# Changing a minibinder against ribose-5-phosphate isomerase

Target, ribose-5-phosphate isomerase: MEQAKQTAAYNAIDTYIKDNDIVGIGSGSTIVYAVERLGQRVKEENLNVVCVPTSFQSRQLIIKNSLKLGDLETHPNLDCVIDGADEVDSDFNLIKGGGGCLLQEKIIASCTKNFIVVADIRKDSVRLGEKYKKVPIEVLPMAYVPVMKKIEDNFGGKIKLRMAVSIVGPVVTENGNFILDWHFPDNIRDWSLTNKQLLLIPGLIETGLFINMVSTVIFGQPNGYFEVRSTK

Starting binder: MAKDWDDSLELLKKGKGGKNSFIMPAPPPPTDDNFPSALRFYAKALKRATNEEQKEFVLRVRDNYLRRYRYLRRR

In silico complex, binder last:
Amino acid sequence: MEQAKQTAAYNAIDTYIKDNDIVGIGSGSTIVYAVERLGQRVKEENLNVVCVPTSFQSRQLIIKNSLKLGDLETHPNLDCVIDGADEVDSDFNLIKGGGGCLLQEKIIASCTKNFIVVADIRKDSVRLGEKYKKVPIEVLPMAYVPVMKKIEDNFGGKIKLRMAVSIVGPVVTENGNFILDWHFPDNIRDWSLTNKQLLLIPGLIETGLFINMVSTVIFGQPNGYFEVRSTK
Amino acid sequence: MAKDWDDSLELLKKGKGGKNSFIMPAPPPPTDDNFPSALRFYAKALKRATNEEQKEFVLRVRDNYLRRYRYLRRR
């Protein structure tokens, strides 16, 4: 399955990155291969690209591969964003946030007209919930209980505060917030409406639902093939 | 992978997304043995492309393959 991630990432970098691009760099295990390949292309082709990270992880990957760092203050418009997903459905809705970086990931994705998603074939679904059973939600710490109650009352399911592993207490994101994991019920039919309604809840900062943001998805297969899907 | 690549039945086959999706094999290593079949493969893929997005994608993949071939030959 690592070959499938590498296939998706390498082909995305090779196909969509041009000289002088300002590139948003996602987070997660598939992105490791994307940044490695971008580093190779920069060295081989003498590309002049600038990379804007979505997380501490992606910043460290950019540095490790000798790539130029940028930020949204100096580069608010991105030519392309390469990122992964926890699940992709047939309508190009994504679940992201398994790694706790959904807020930065969505901000970066919103700064481009060319959002390229890279994933192995295990992430490919007809409907959200086949492969990934929860929507991560970033929430202000003071509001986590009232937000949990409102989600349960309005949509159902089970909502859990994400707990840290090596520290006693909840996960705290790079933004100083908590993560709620919403184990949604099987009866959700309209993710666009659901996402809009979630975002109206006071104290709910952002969701792991990425709706109407994707330009292209590349699914890598373990046999060395890949599938390209476009939203056009 | 190199042998199946030249004869692939899956080349530009429609994926789950219908008209806006297609399947491609990853290219074989860019060795002197594989280079002629890679050129034939990309010519075939360009003939099979049904829209500008597929054509542009095939051309980009071809150009990357050619750069890798030239790079590896120098080493």

Every structure and binding outcome here is a computer prediction, not a measurement.

## S8I, V61T and Y71N

Do these changes hurt or help binding?

Result: They hurt predicted binding. In the starting design, our first baseline, Ser8 hydrogen-bonds to target Tyr225, Val61 grazes target Thr15, and Tyr71 rests on target Glu44. Isoleucine cannot make serine's bond, but the variant has no reliable pose to show what matters.

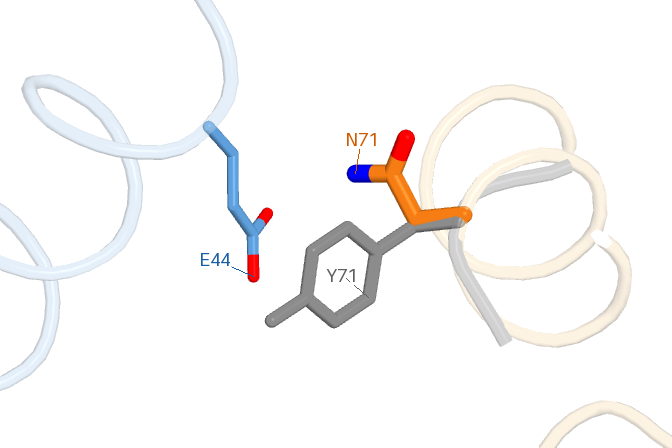
Y71N near target Glu44, overlaid on the baseline pose, with the old side chain gray, the new orange and target residues blue. Dashes in these pictures mark polar contacts in a single prediction; the text follows the consensus of the predictions, so the two can differ.

## D4Y, S21A, A26I and F57L

Is this set worth making?

Result: Probably not; binding is predicted to fall. The binder's Phe57 lies against target Thr15, Tyr16, Phe226 and Val228. Leucine might cover that patch less well, though four changes and an uncertain pose leave the cause open.

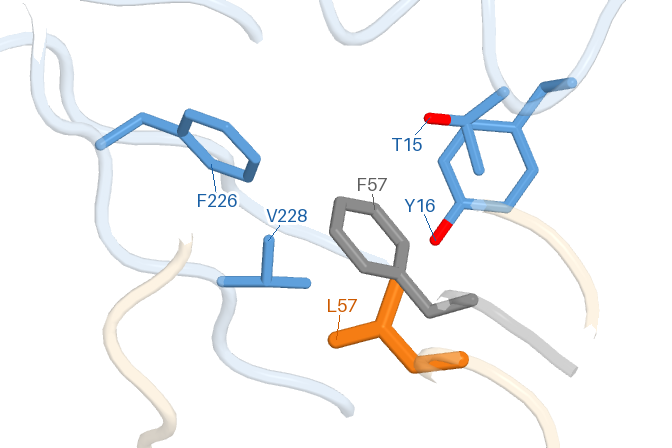
F57L with target Thr15, Tyr16, Phe226 and Val228.

## K16Q, N64E and R68Y

Does the binder bind better with these?

Result: No, it is predicted to bind worse. K16Q removes the charge behind a salt bridge to target Asp124, while N64E puts an acid beside target Asp14. Either could cost binding, but no dependable pose emerges.

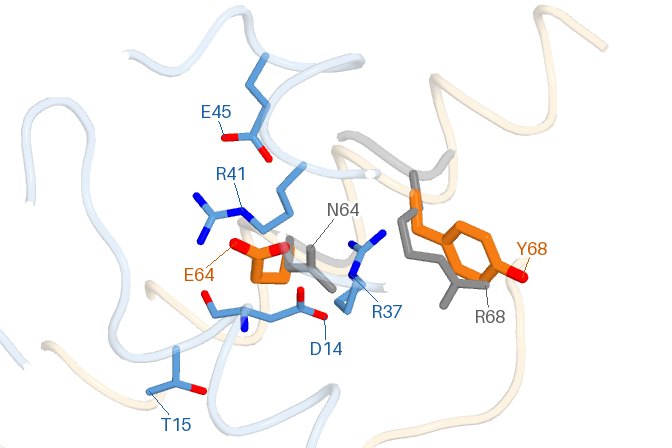
N64E and R68Y overlaid on the baseline pose, near target Asp14, Arg37 and Arg41.

## R68D

Does this variant bind more tightly than the baseline?

Result: No; modelled binding is weaker. The binder's Arg68 sits near target Arg37, so reversing its charge might seem attractive. The variant's placement is uncertain, and the contacts don't explain the loss.

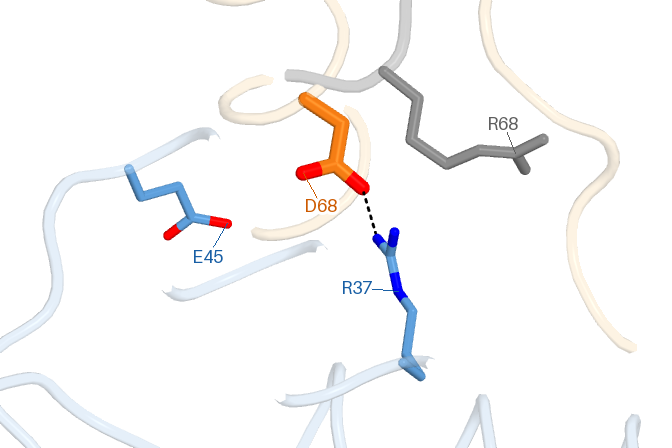
R68D with target Arg37 and Glu45.

## Q54I, V61H and N64A

Do these changes help or hurt?

Result: They help greatly in the prediction, giving a new baseline. Where the binder's Val61 only grazed the target, His61 hydrogen-bonds to target Asn11 and packs against Phe226. Ile54 brushes target Val228 and Ser230, while Ala64 loses a hydrogen bond to target Asp14 but still touches it. Histidine's polar ring plausibly suits this partly polar site, though the three changes share the credit.

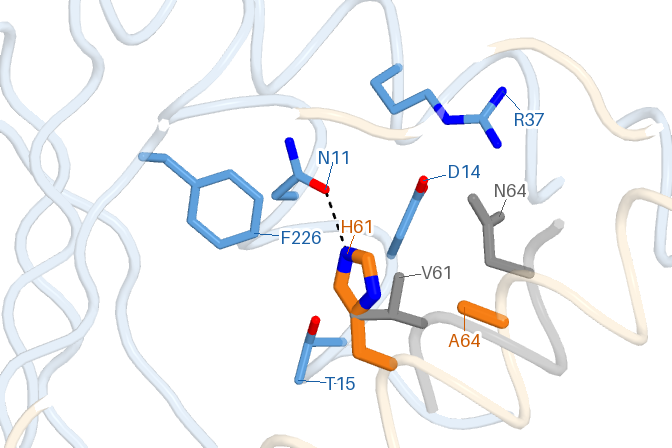
N64A and V61H with target Asn11, Asp14 and Phe226.

## D7R, I54V and Y71I

Are these worth adopting?

Result: Probably not, as expected binding drops. The shorter Val54 loses its light touch on the target, and Ile71 lies against target Glu45 instead of Glu44, offering nothing to pair with the charge. Binder position 7 has no steady contact either way.

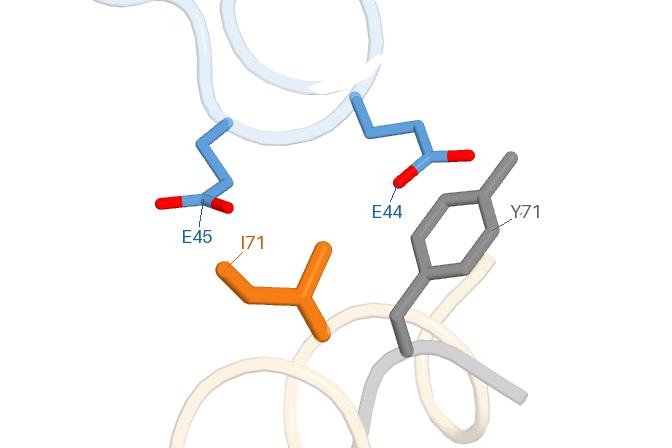
Y71I with target Glu44 and Glu45.

## A26N, N51S, R60M and Y71R

Is binding better with this combination?

Result: Yes, predicted binding improves, and all four enter the baseline. Asn26 keeps the backbone bond to target Gly224 and adds hydrogen bonds to Thr7 and Asn11. Met60 packs against target Thr15 and Tyr16, removing a positive charge near target Lys18. Arg71 forms salt bridges with target Glu44 and Glu45. Together, these gains seem to outweigh the bond to target Lys232 lost with N51S.

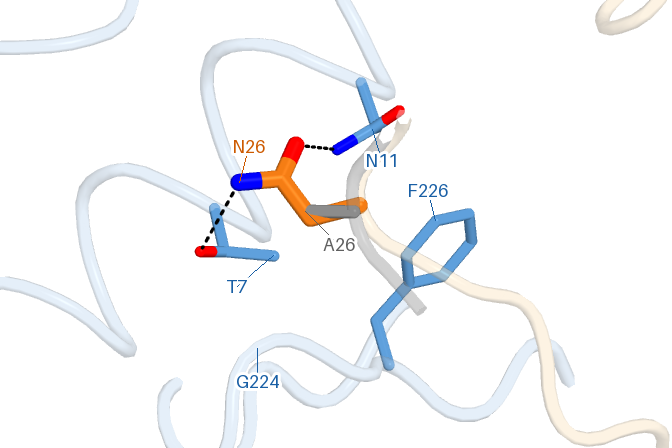
A26N with target Thr7, Asn11 and Gly224.

## D4M, N20T, F22K and E53Y

Does this variant grip the target more tightly than the baseline?

Result: No; computed binding is far weaker. Thr20 loses asparagine's hydrogen bond to the backbone of target Lys232, and Tyr53 removes a negative charge beside that lysine. Lys22 keeps the backbone bond to target Val228, and Met4 gains contact with target Gly224. These modest shifts don't fully explain the drop.

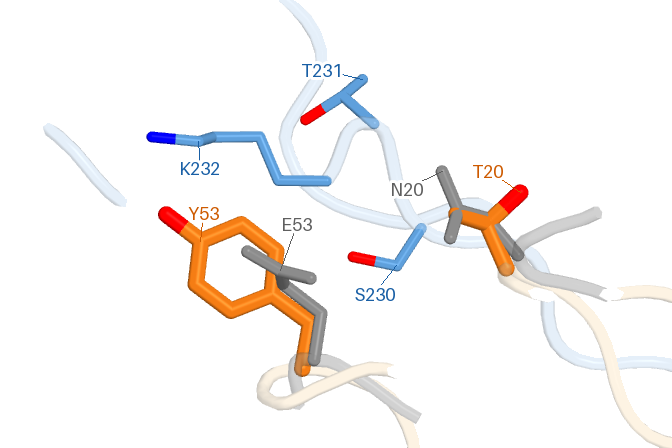
N20T and E53Y with target Ser230 and Lys232.

## L11Q, S21A, E53D and F57M

Do these hurt or help at the interface?

Result: They hurt predicted binding badly. Met57 touches only target Val228 and Ser230, abandoning Thr15, Tyr16, Ile218 and Phe226, which suggests the aromatic ring matters. However, Ala21 also loses a hydrogen bond to target Glu227, and the shorter Asp53 hardly reaches target Lys232. Gln11 still meets target Tyr225.

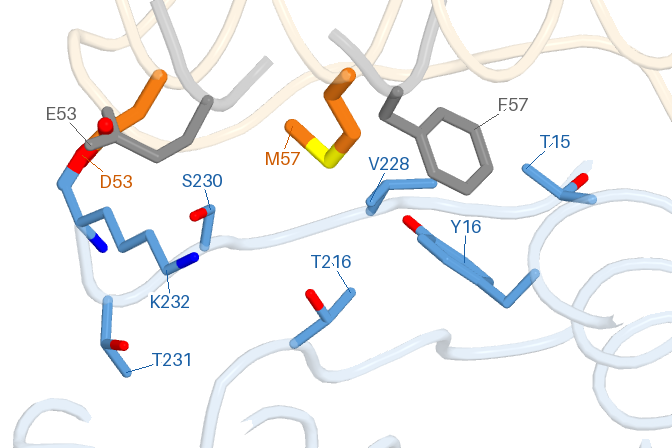
F57M and E53D with target Thr15, Tyr16, Val228, Ser230 and Lys232.

## K3V

Is this change worth it?

Result: Probably, yes. A gain in binding is predicted, and Val3 joins the baseline. The binder's Lys3 had no steady contact, whereas valine settles against target Gly224 and Tyr225. A compact hydrophobic side chain likely suits that aromatic surface better than a flexible, charged one.

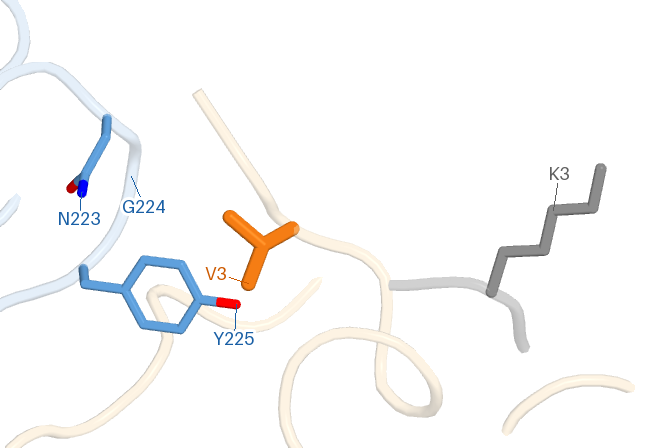
K3V with target Asn223, Gly224 and Tyr225, the old binder overlaid on the new pose.

## S8A

Does the binder do better with S8A?

Result: Yes, modelled binding is better, so Ala8 stays. By now Ser8 only skims target Tyr225, as does alanine. The binder's Asn20 regains a bond to target Lys232, lost in the previous variant. Alanine may steady the binder's first helix, but the local contacts offer no explanation.

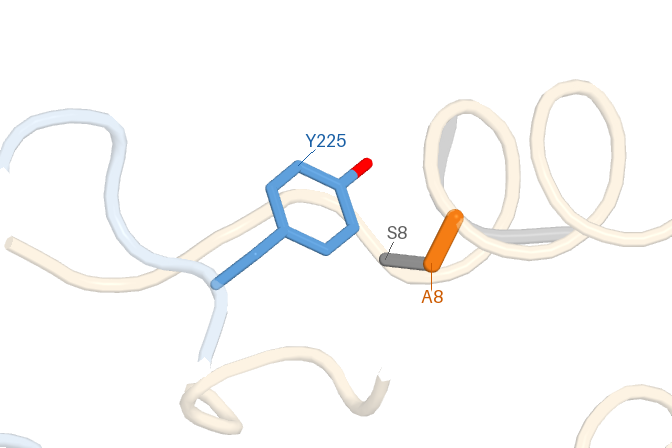
S8A beside target Tyr225.

## R68K

Is binding tighter than the baseline's with R68K?

Result: No, it is predicted to weaken. Lys68 gains a salt bridge to target Asp14 and remains near Arg37. Elsewhere, the binder's Val3 loses its packing and Phe57 leaves target Ile218. A new salt bridge does not guarantee a better interface overall.

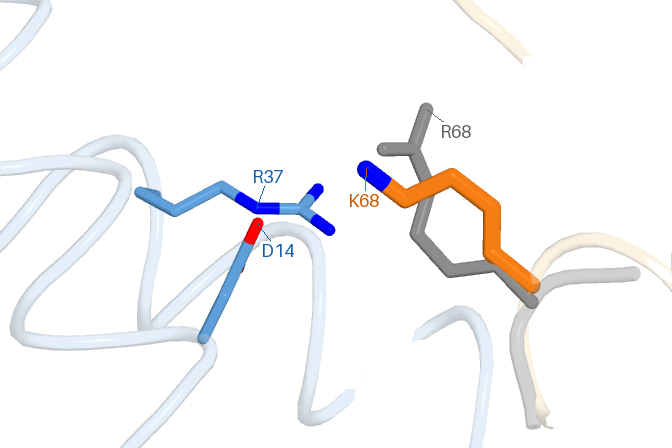
R68K with target Asp14 and Arg37.

## D7K, F22I and E56D

Do these changes hurt or help?

Result: Neither; predicted binding is about the same, and the baseline stands. Ile22 keeps the backbone bond to target Val228 and adds packing there, while the binder's Ser21 loses its bond to target Glu227. Binder positions 7 and 56 contribute little contact before or after.

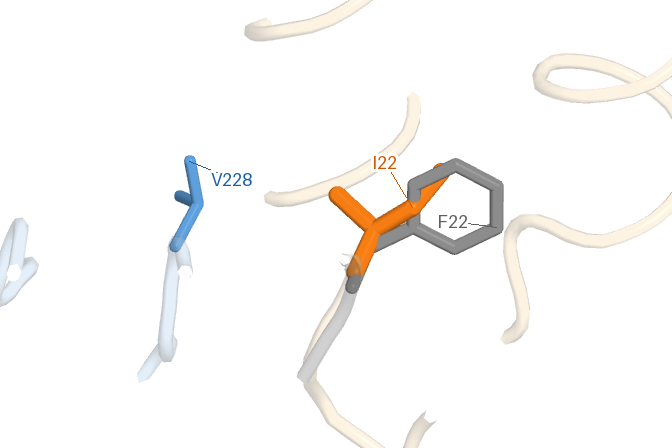
F22I with target Val228.

## I23S, E53V and I54V

Is this trio worth keeping?

Result: Probably not; the prediction is weaker binding. The binder's Ile23 packs against target Tyr225 and Glu227, and serine appears too small to replace it. Val54 again falls short of target Val228, while Val53 preserves glutamate's packing without its charge.

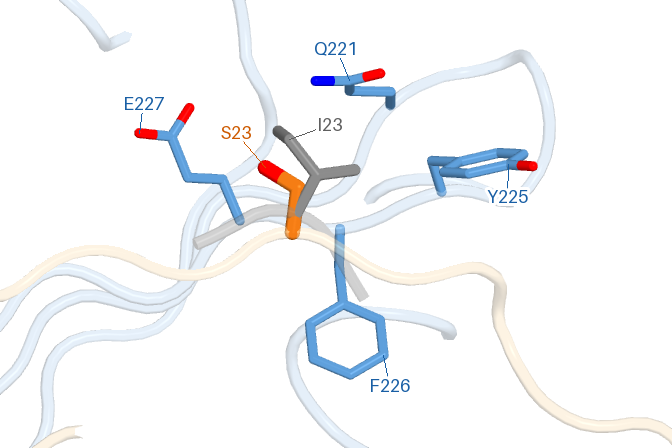
I23S with target Tyr225, Phe226 and Glu227.

## N26A, H61V, A64N and R71Y

Does the binder bind better with these starting residues restored?

Result: No, predicted binding is much worse. Ala26 and Val61 lose both hydrogen bonds to target Asn11, and Tyr71 loses the salt bridge to target Glu45. Bonds from Asn64 and Tyr71 to the target's backbone apparently cannot compensate.

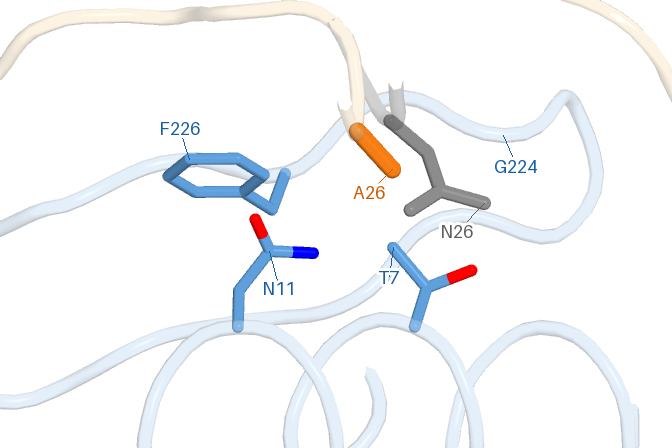
N26A with target Thr7, Asn11 and Gly224.

## A8Y, N20D and S21D

Does this variant bind more tightly than the baseline?

Result: No; expected binding is far weaker, with no trustworthy pose. The binder's Ser21 hydrogen-bonds to target Glu227, which aspartate might repel. Asp20 lacks asparagine's hydrogen-bond donor, and Tyr8 could crowd target Tyr225.

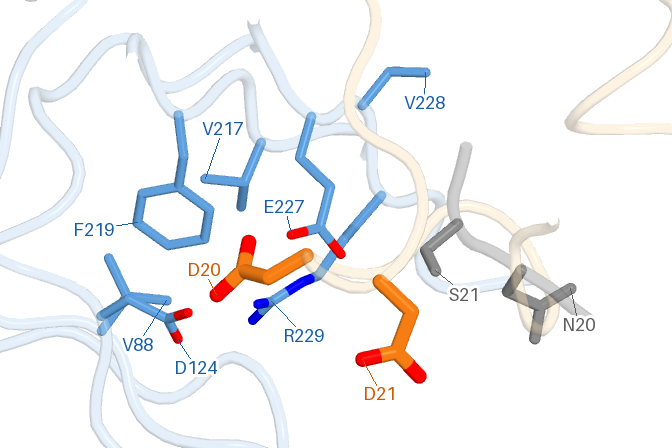
N20D and S21D overlaid on the baseline pose, near target Asp124, Glu227 and Arg229.

## What this target wants from a binder

The best design carries K3V, S8A, A26N, N51S, Q54I, R60M, V61H, N64A and Y71R. It has a confidently modelled interface and is predicted to bind far better than the start.

Final binder: MAVDWDDALELLKKGKGGKNSFIMPNPPPPTDDNFPSALRFYAKALKRATSEEIKEFVLMHRDAYLRRYRRLRRR

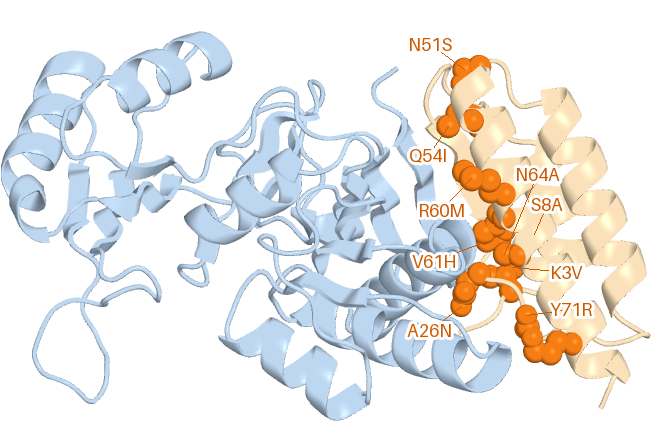
The final complex, with the target pale blue, the binder pale orange and changed side chains as orange spheres.

The predictions favor a binder strand that pairs with the target's, using backbone bonds from positions 20, 22, 24 and 26 to target Ser230, Val228, Phe226 and Gly224. Around target Tyr225, they favor hydrophobic Val3, Leu11, Ile23 and Pro25, with a small Ala8 nearby. On the binder's third helix, aromatic Phe57 covers the patch between target Tyr16 and Phe226, flanked by hydrophobic Ile54 and Met60.

The favored polar contacts are binder Asn26 and His61 to target Asn11, Ser21 to Glu227, Asn20 to the Lys232 backbone, and Arg71 to Glu45.

The predictions argue against shrinking binder positions 23, 54 or 57, placing acids at 20 and 21, or replacing Glu53 or Arg68. Of these warnings, only the one about Arg68 rests on changes tested alone.